Client: The target is UPF0231 protein VSAL_I2591 from Aliivibrio salmonicida.

Its sequence is: MDYEFKKNTLDGTYHANFSMGHEAMGRWLVEDVAKDTELLAELYKQIAAVKNTQDEWKLSGKVMTLVLTDQEVIVQENALFENSEEEFEEDIHIYDDECISVCGLEDFETMLQSWEAFIRRF

The starting nanobody is: EVQLVESGGGLVQAGGSLRLSCAASGFTSKIYVAGWYRQAPGKQRVVVASIDAIDITKYPDSVKGRFTISRDNAKNTVYLQMNSLKPEDTAVYYCAKQSLRDRDNIHWGQGTQVTVSS

Predicted complex (target, then binder):
Amino acid sequence: MDYEFKKNTLDGTYHANFSMGHEAMGRWLVEDVAKDTELLAELYKQIAAVKNTQDEWKLSGKVMTLVLTDQEVIVQENALFENSEEEFEEDIHIYDDECISVCGLEDFETMLQSWEAFIRRF
Amino acid sequence: EVQLVESGGGLVQAGGSLRLSCAASGFTSKIYVAGWYRQAPGKQRVVVASIDAIDITKYPDSVKGRFTISRDNAKNTVYLQMNSLKPEDTAVYYCAKQSLRDRDNIHWGQGTQVTVSS
């Protein structure tokens, strides 16, 4: 998982460019985490709490849900198809690659540390 | 090696209920998609329930409101609760699991027979 962070100086918004298959992680980071230092502190606490355990931690946002485990982290859109009654999936693949991002717990923690360092510059 | 084993099938009268279980061994991911499929004699295998990594469930209209998929990750088990069973539900039922880190590999159980009599 690769990423690059930028600040748009015209409107003051933050942007994250993530590698292919991880765009949902970038959207979650910019929109849900943003500059929320209380949430960042909670995320670090929960990362430490799930390490070497069988525990899971779930954070449900308005648009996206985060799940932390000791090995893996997922970000997924809550309503992949709000009008999905027209199409039922014929196989077990019930996700869109643009709507889901999965990475290792260590990579997720490193990414959060990089984001925190980036937003501190501004 | 990943192995999925279904249980809880059997013979039941129309209007009855069954609960299927899918126990996994060797499957260590907690971030996965799971589903139940059925295959009636001479028919194609079709999905009847799915659950994603954030617990969103989907059902075809033929079983919606009668079937409920659930899971217990502490037991590494996926369930299908089947209520108000009809003769048309008679089939071999299969569970499937797919880790979202290894999307090319879908693991299947061997199946369990469900027979609904009139």

Consultant: Every structure and effect on binding here is a computed prediction, presumably a fair guess, but not a measurement.

Client: What do I31Q and Y59V do to the nanobody?

Consultant: Predicted binding is far weaker. The binder's I31 in CDR1 nestles among the target's V67, T69, E72 and I74, while Y59 only grazes target F88. Polar glutamine may suit that largely nonpolar patch poorly, but the mutant has no reliable pose, and either substitution could be responsible.

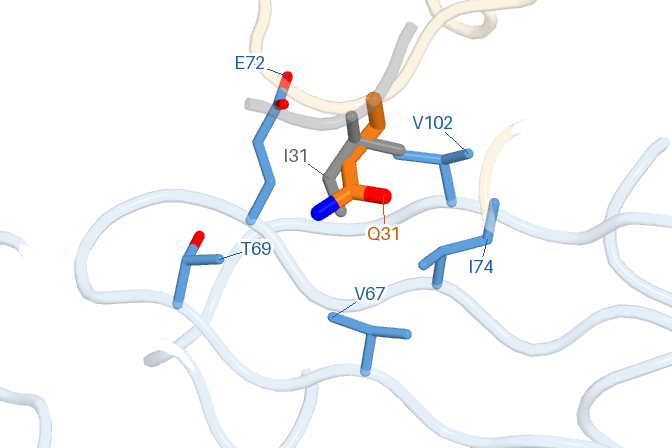
I31Q near target V67, T69, E72 and I74, with the old side chain gray, the new one orange and target residues blue. Throughout, dashed lines are the polar contacts of just the one model drawn; the discussion ignores those that don't recur across predictions.

Client: How about K58Y, R101Y and I106L?

Consultant: Predicted binding is about the same, so these are not kept. Y58 retains target F88 and hydrogen-bonds to target E85, Y101 adds target C103, and L106 settles against target I92 and H93. Binder V33 and Y37 lose contacts around target I92, which may offset the gains.

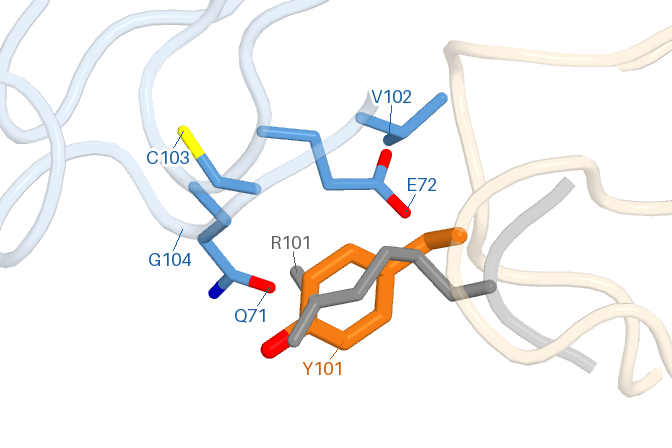
R101Y beside target E72, V102 and C103.

Client: And S29R, I31M and D52H?

Consultant: They are predicted to diminish binding sharply. Originally, S29 and D52 hydrogen-bond to the target's E72 and Q76, respectively. Larger side chains might disrupt those bonds, though the mutant cannot be placed confidently enough to tell.

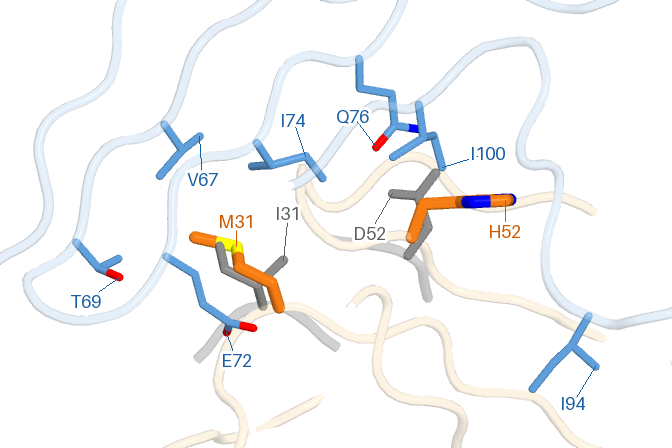
I31M and D52H with target V67, E72, I74 and Q76.

Client: What does S29G do alone?

Consultant: It leaves predicted binding essentially unchanged. Glycine gives up the hydrogen bond to target E72, so that bond seems dispensable here, although new contacts with target F81 and E85 may compensate.

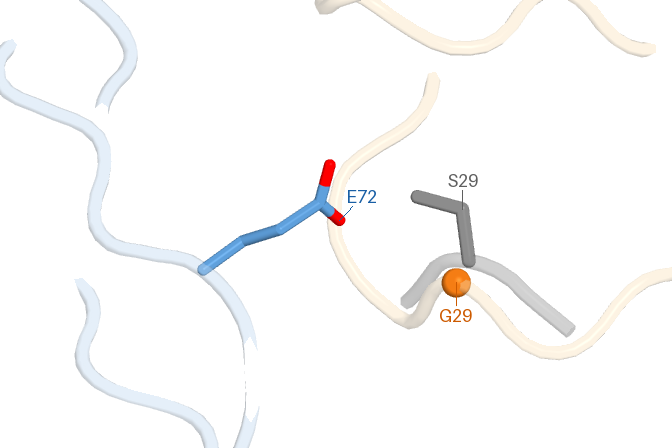
S29G next to target E72.

Client: And K30R alone?

Consultant: There is no real change in predicted binding. Like lysine, arginine lies against target Q54 and hydrogen-bonds to its backbone. A backbone bond to target E72 appears, while binder N73 loses its bond to target E56.

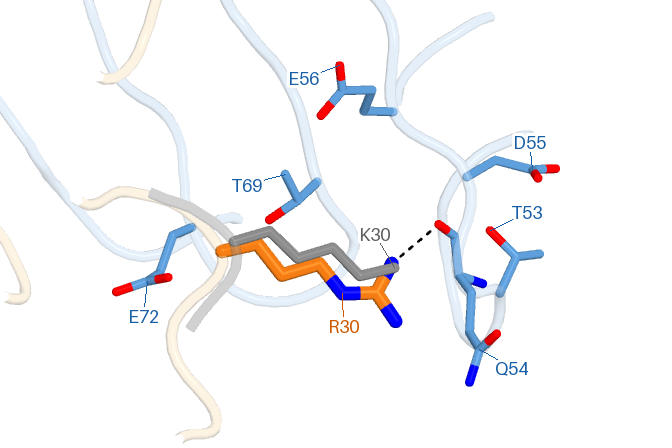
K30R near target Q54, E56 and E72.

Client: What happens with V33Y, I54S, Y59V and A96I?

Consultant: Predicted binding is much weaker, with no dependable pose. V33 originally meets the target's I92 and I94, and I54 its T65 and Q76. Extra bulk at 33 and 96 may crowd the interface while serine covers less of it, but these effects cannot be separated.

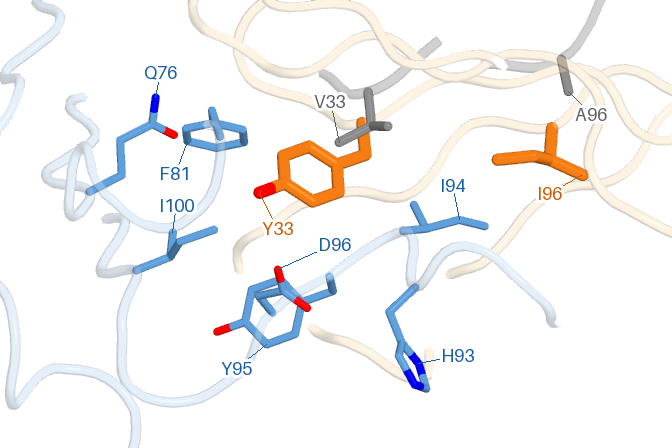
V33Y and A96I with target F81, H93, I94 and Y95.

Client: What about D102E?

Consultant: Predicted binding holds steady. Neither acid makes a lasting target contact from this CDR3 position, so the extra length probably matters little.

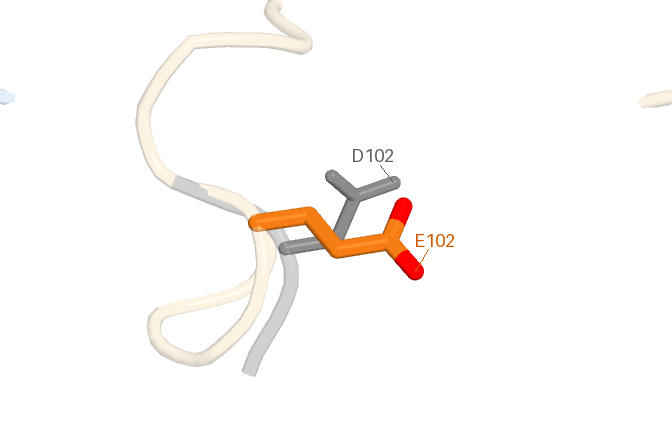
D102E, with no target residue close enough to draw.

Client: How do S29R, I31Q and D52L fare?

Consultant: This mutant is predicted to bind far more weakly, and its placement is uncertain. Leucine's side chain cannot replace the hydrogen bond from D52 to target Q76, though the other substitutions, facing target E72 and I74, could matter as much.

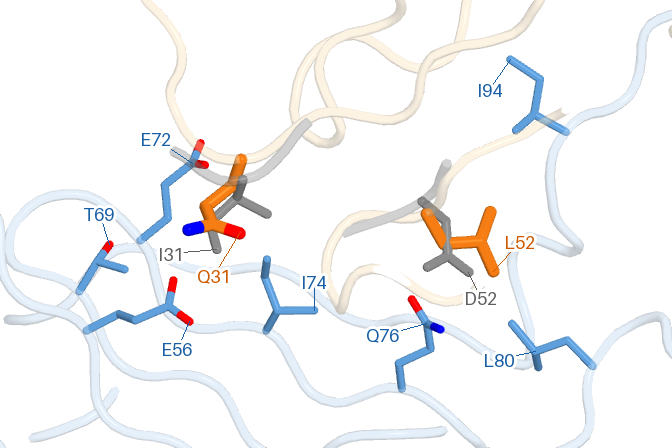
I31Q and D52L beside target T69, E72, I74 and Q76.

Client: And K30R with I54L and D104T?

Consultant: Predicted binding is weaker, so the starting nanobody remains the best design so far. No trustworthy pose emerges. Since K30R alone is neutral and D104 has no stable contact, I suspect leucine's different branching fits target T65 and Q76 less well than isoleucine's.

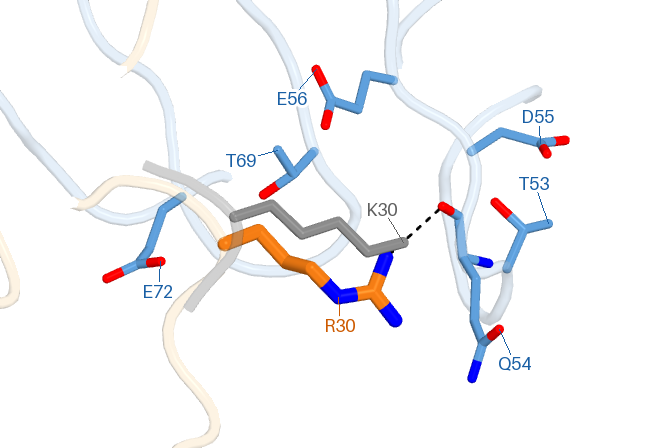
K30R with target Q54, E56, T69 and E72.

Client: What do A96S, L100F and R103I do?

Consultant: They are predicted to boost binding, making this the best design so far. F100 keeps leucine's contacts with the target's I100 and V102 and adds its I74 and I94, plausibly because the ring covers more hydrophobic surface. I103 trades a salt bridge with target D97 for contact with target I94, and S96 has no steady partner.

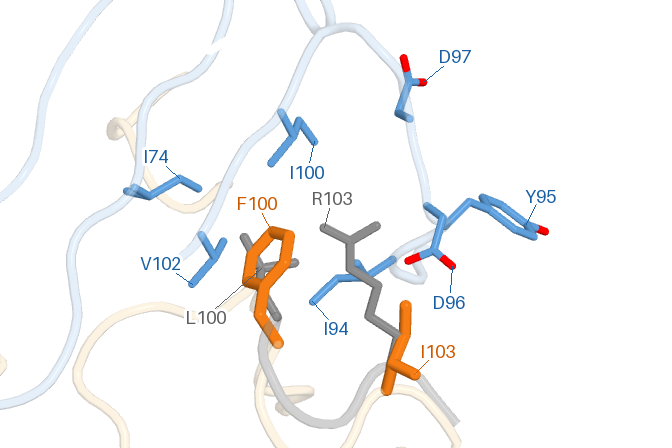
L100F and R103I among target I74, I94, D97, I100 and V102.

Client: On that design, what about K30R, I31G, I56N and Q98I?

Consultant: Predicted binding is slightly stronger, and all four carry forward. Position 30 switches its salt bridge from target D70 to E56 and reaches target I74. G31 gives up isoleucine's packing but bonds to target E72 through its backbone. N56 loses target N78, and I98 moves from target H93 and I94 to I92. Glycine may make room for arginine to cover the vacated patch.

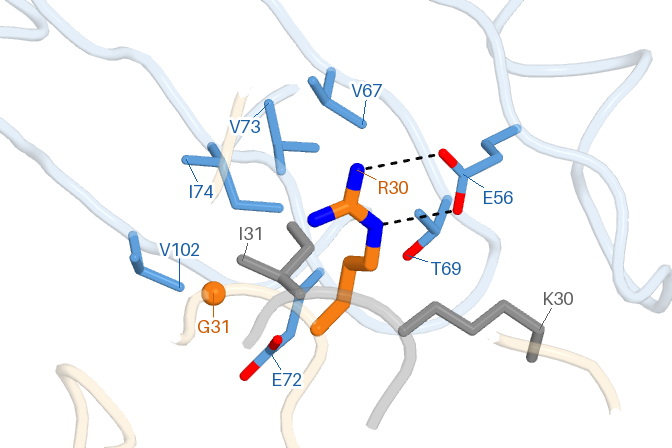
K30R and I31G near target E56, T69, E72 and I74.

Client: And G31S, I54D and K97I?

Consultant: Predicted binding is far weaker, without a credible pose. Aspartate puts a charge where I54 rests against target T65 and Q76, which may be costly. Serine might also disturb the backbone bond from G31 to target E72, while K97 has no regular contact to lose.

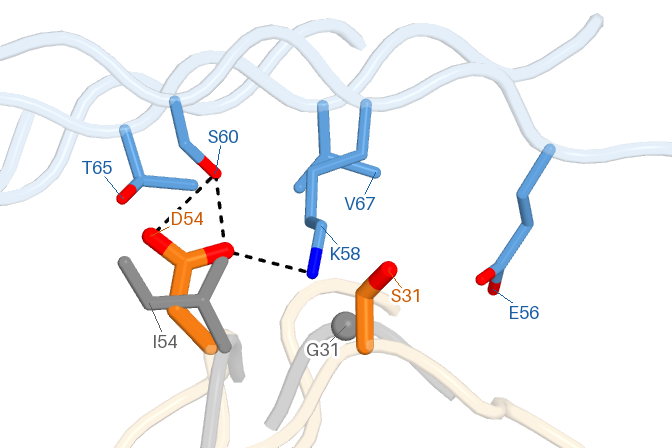
I54D and G31S near target E56, K58, T65 and V67, with the old binder laid onto the new pose.

Client: What does reverting one position with I103R do?

Consultant: It is predicted to boost binding and is kept. Neither residue steadily touches the target here, so direct contacts do not explain it. Elsewhere, binder S29 regains its bond to target E72, and R101 reaches target C103. This suggests the earlier CDR3 gain owes more to L100F or A96S than to R103I.

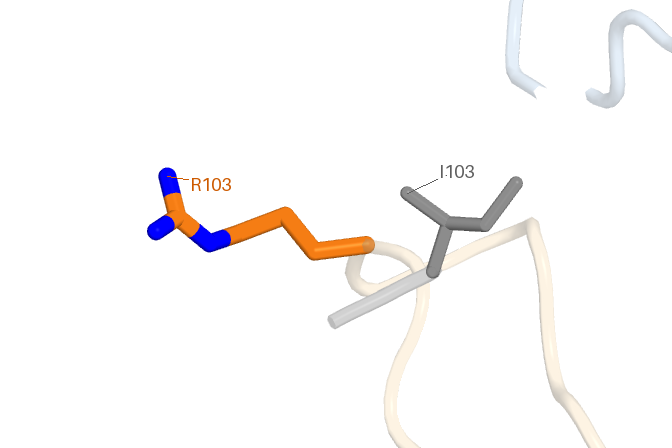
I103R, with the old binder laid onto the new pose and no target residue near enough to draw.

Client: How about A53F and F100L?

Consultant: The pair is predicted to diminish binding greatly. F53 meets target I74, I94 and I100 but loses alanine's backbone bond to target Q76, and binder R30 loses its salt bridge to target E56. L100 still reaches the hydrophobic patch, so bulk at 53 may be shifting the binder, though neither substitution is isolated.

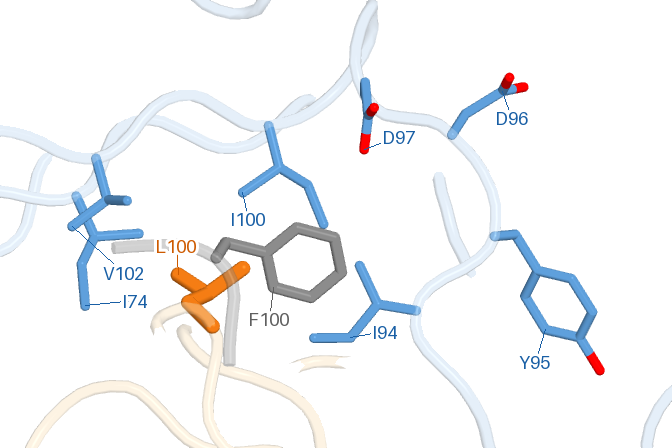
F100L beside target I74, I94, I100 and V102.

Client: And S50M with D104K?

Consultant: Predicted binding is stronger, and this becomes the best design so far. Where serine only brushes target I92, methionine lies against the target's aromatic F81 and Y95. Lysine removes an acid near target D97 and hydrogen-bonds to the backbone of target Y95. Fuller packing and less repulsion could both contribute.

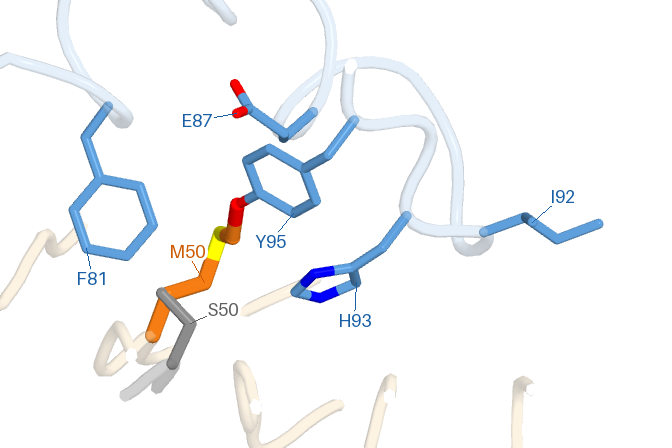
S50M with target F81, I92 and Y95.

Client: What about R30N, V33L and I51Y?

Consultant: They are predicted to diminish binding. N30 keeps the backbone bond to target E72 but, shorter and neutral, loses the target's E56 salt bridge and I74 contact. L33 leaves target F81 and may displace binder M50 from target Y95. Position 51 only skims target F81 either way.

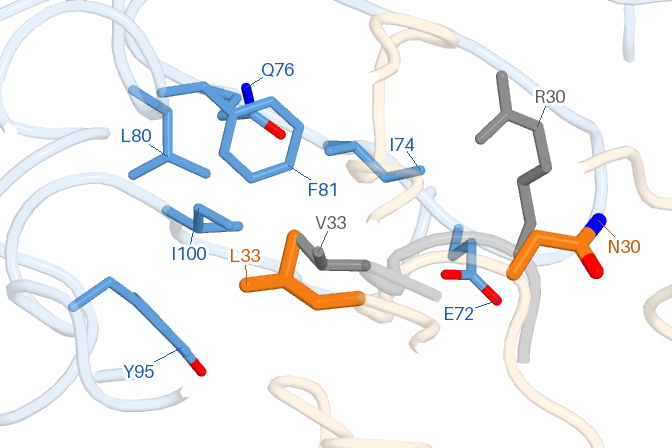
R30N and V33L near target E72, I74, F81 and Y95.

Client: Which design is best overall?

Consultant: The one carrying K30R, I31G, S50M, I56N, A96S, Q98I, L100F and D104K. Its predicted binding is far stronger than the starting nanobody's, with a confidently modelled interface.

Its sequence is: EVQLVESGGGLVQAGGSLRLSCAASGFTSRGYVAGWYRQAPGKQRVVVAMIDAIDNTKYPDSVKGRFTISRDNAKNTVYLQMNSLKPEDTAVYYCSKISFRDRKNIHWGQGTQVTVSS

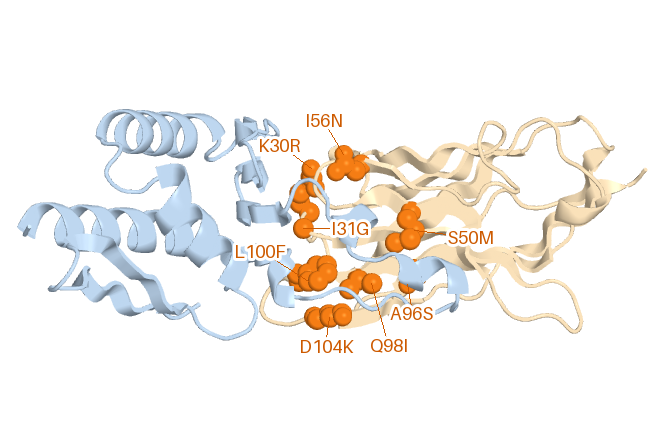
The final complex, with the target pale blue, the binder pale orange and side chains that differ from the start as orange spheres.

Client: So what does this target want from a binder?

Consultant: The predictions favor hydrophobic side chains over its nonpolar patches: binder V33 and M50 against target F81 and Y95, I98 against target Y95, F100 against target I100 and V102, and framework V47 and P60 against target F88. They favor positive charges facing its acids, with binder R30, K58 and R101 pairing with target E56, E87 and E72, respectively, plus lysine at 104 and arginine at 103. Hydrogen bonds complete the fit, from small binder residues at 29 and 31 to target E72, and from D52 and the A53 backbone to target Q76.

They argue against glutamine or methionine at binder position 31, bulk at 33, 52 or 53, replacing I54, and removing the charge at 30. Those warnings come from combined substitutions, so each is an inference.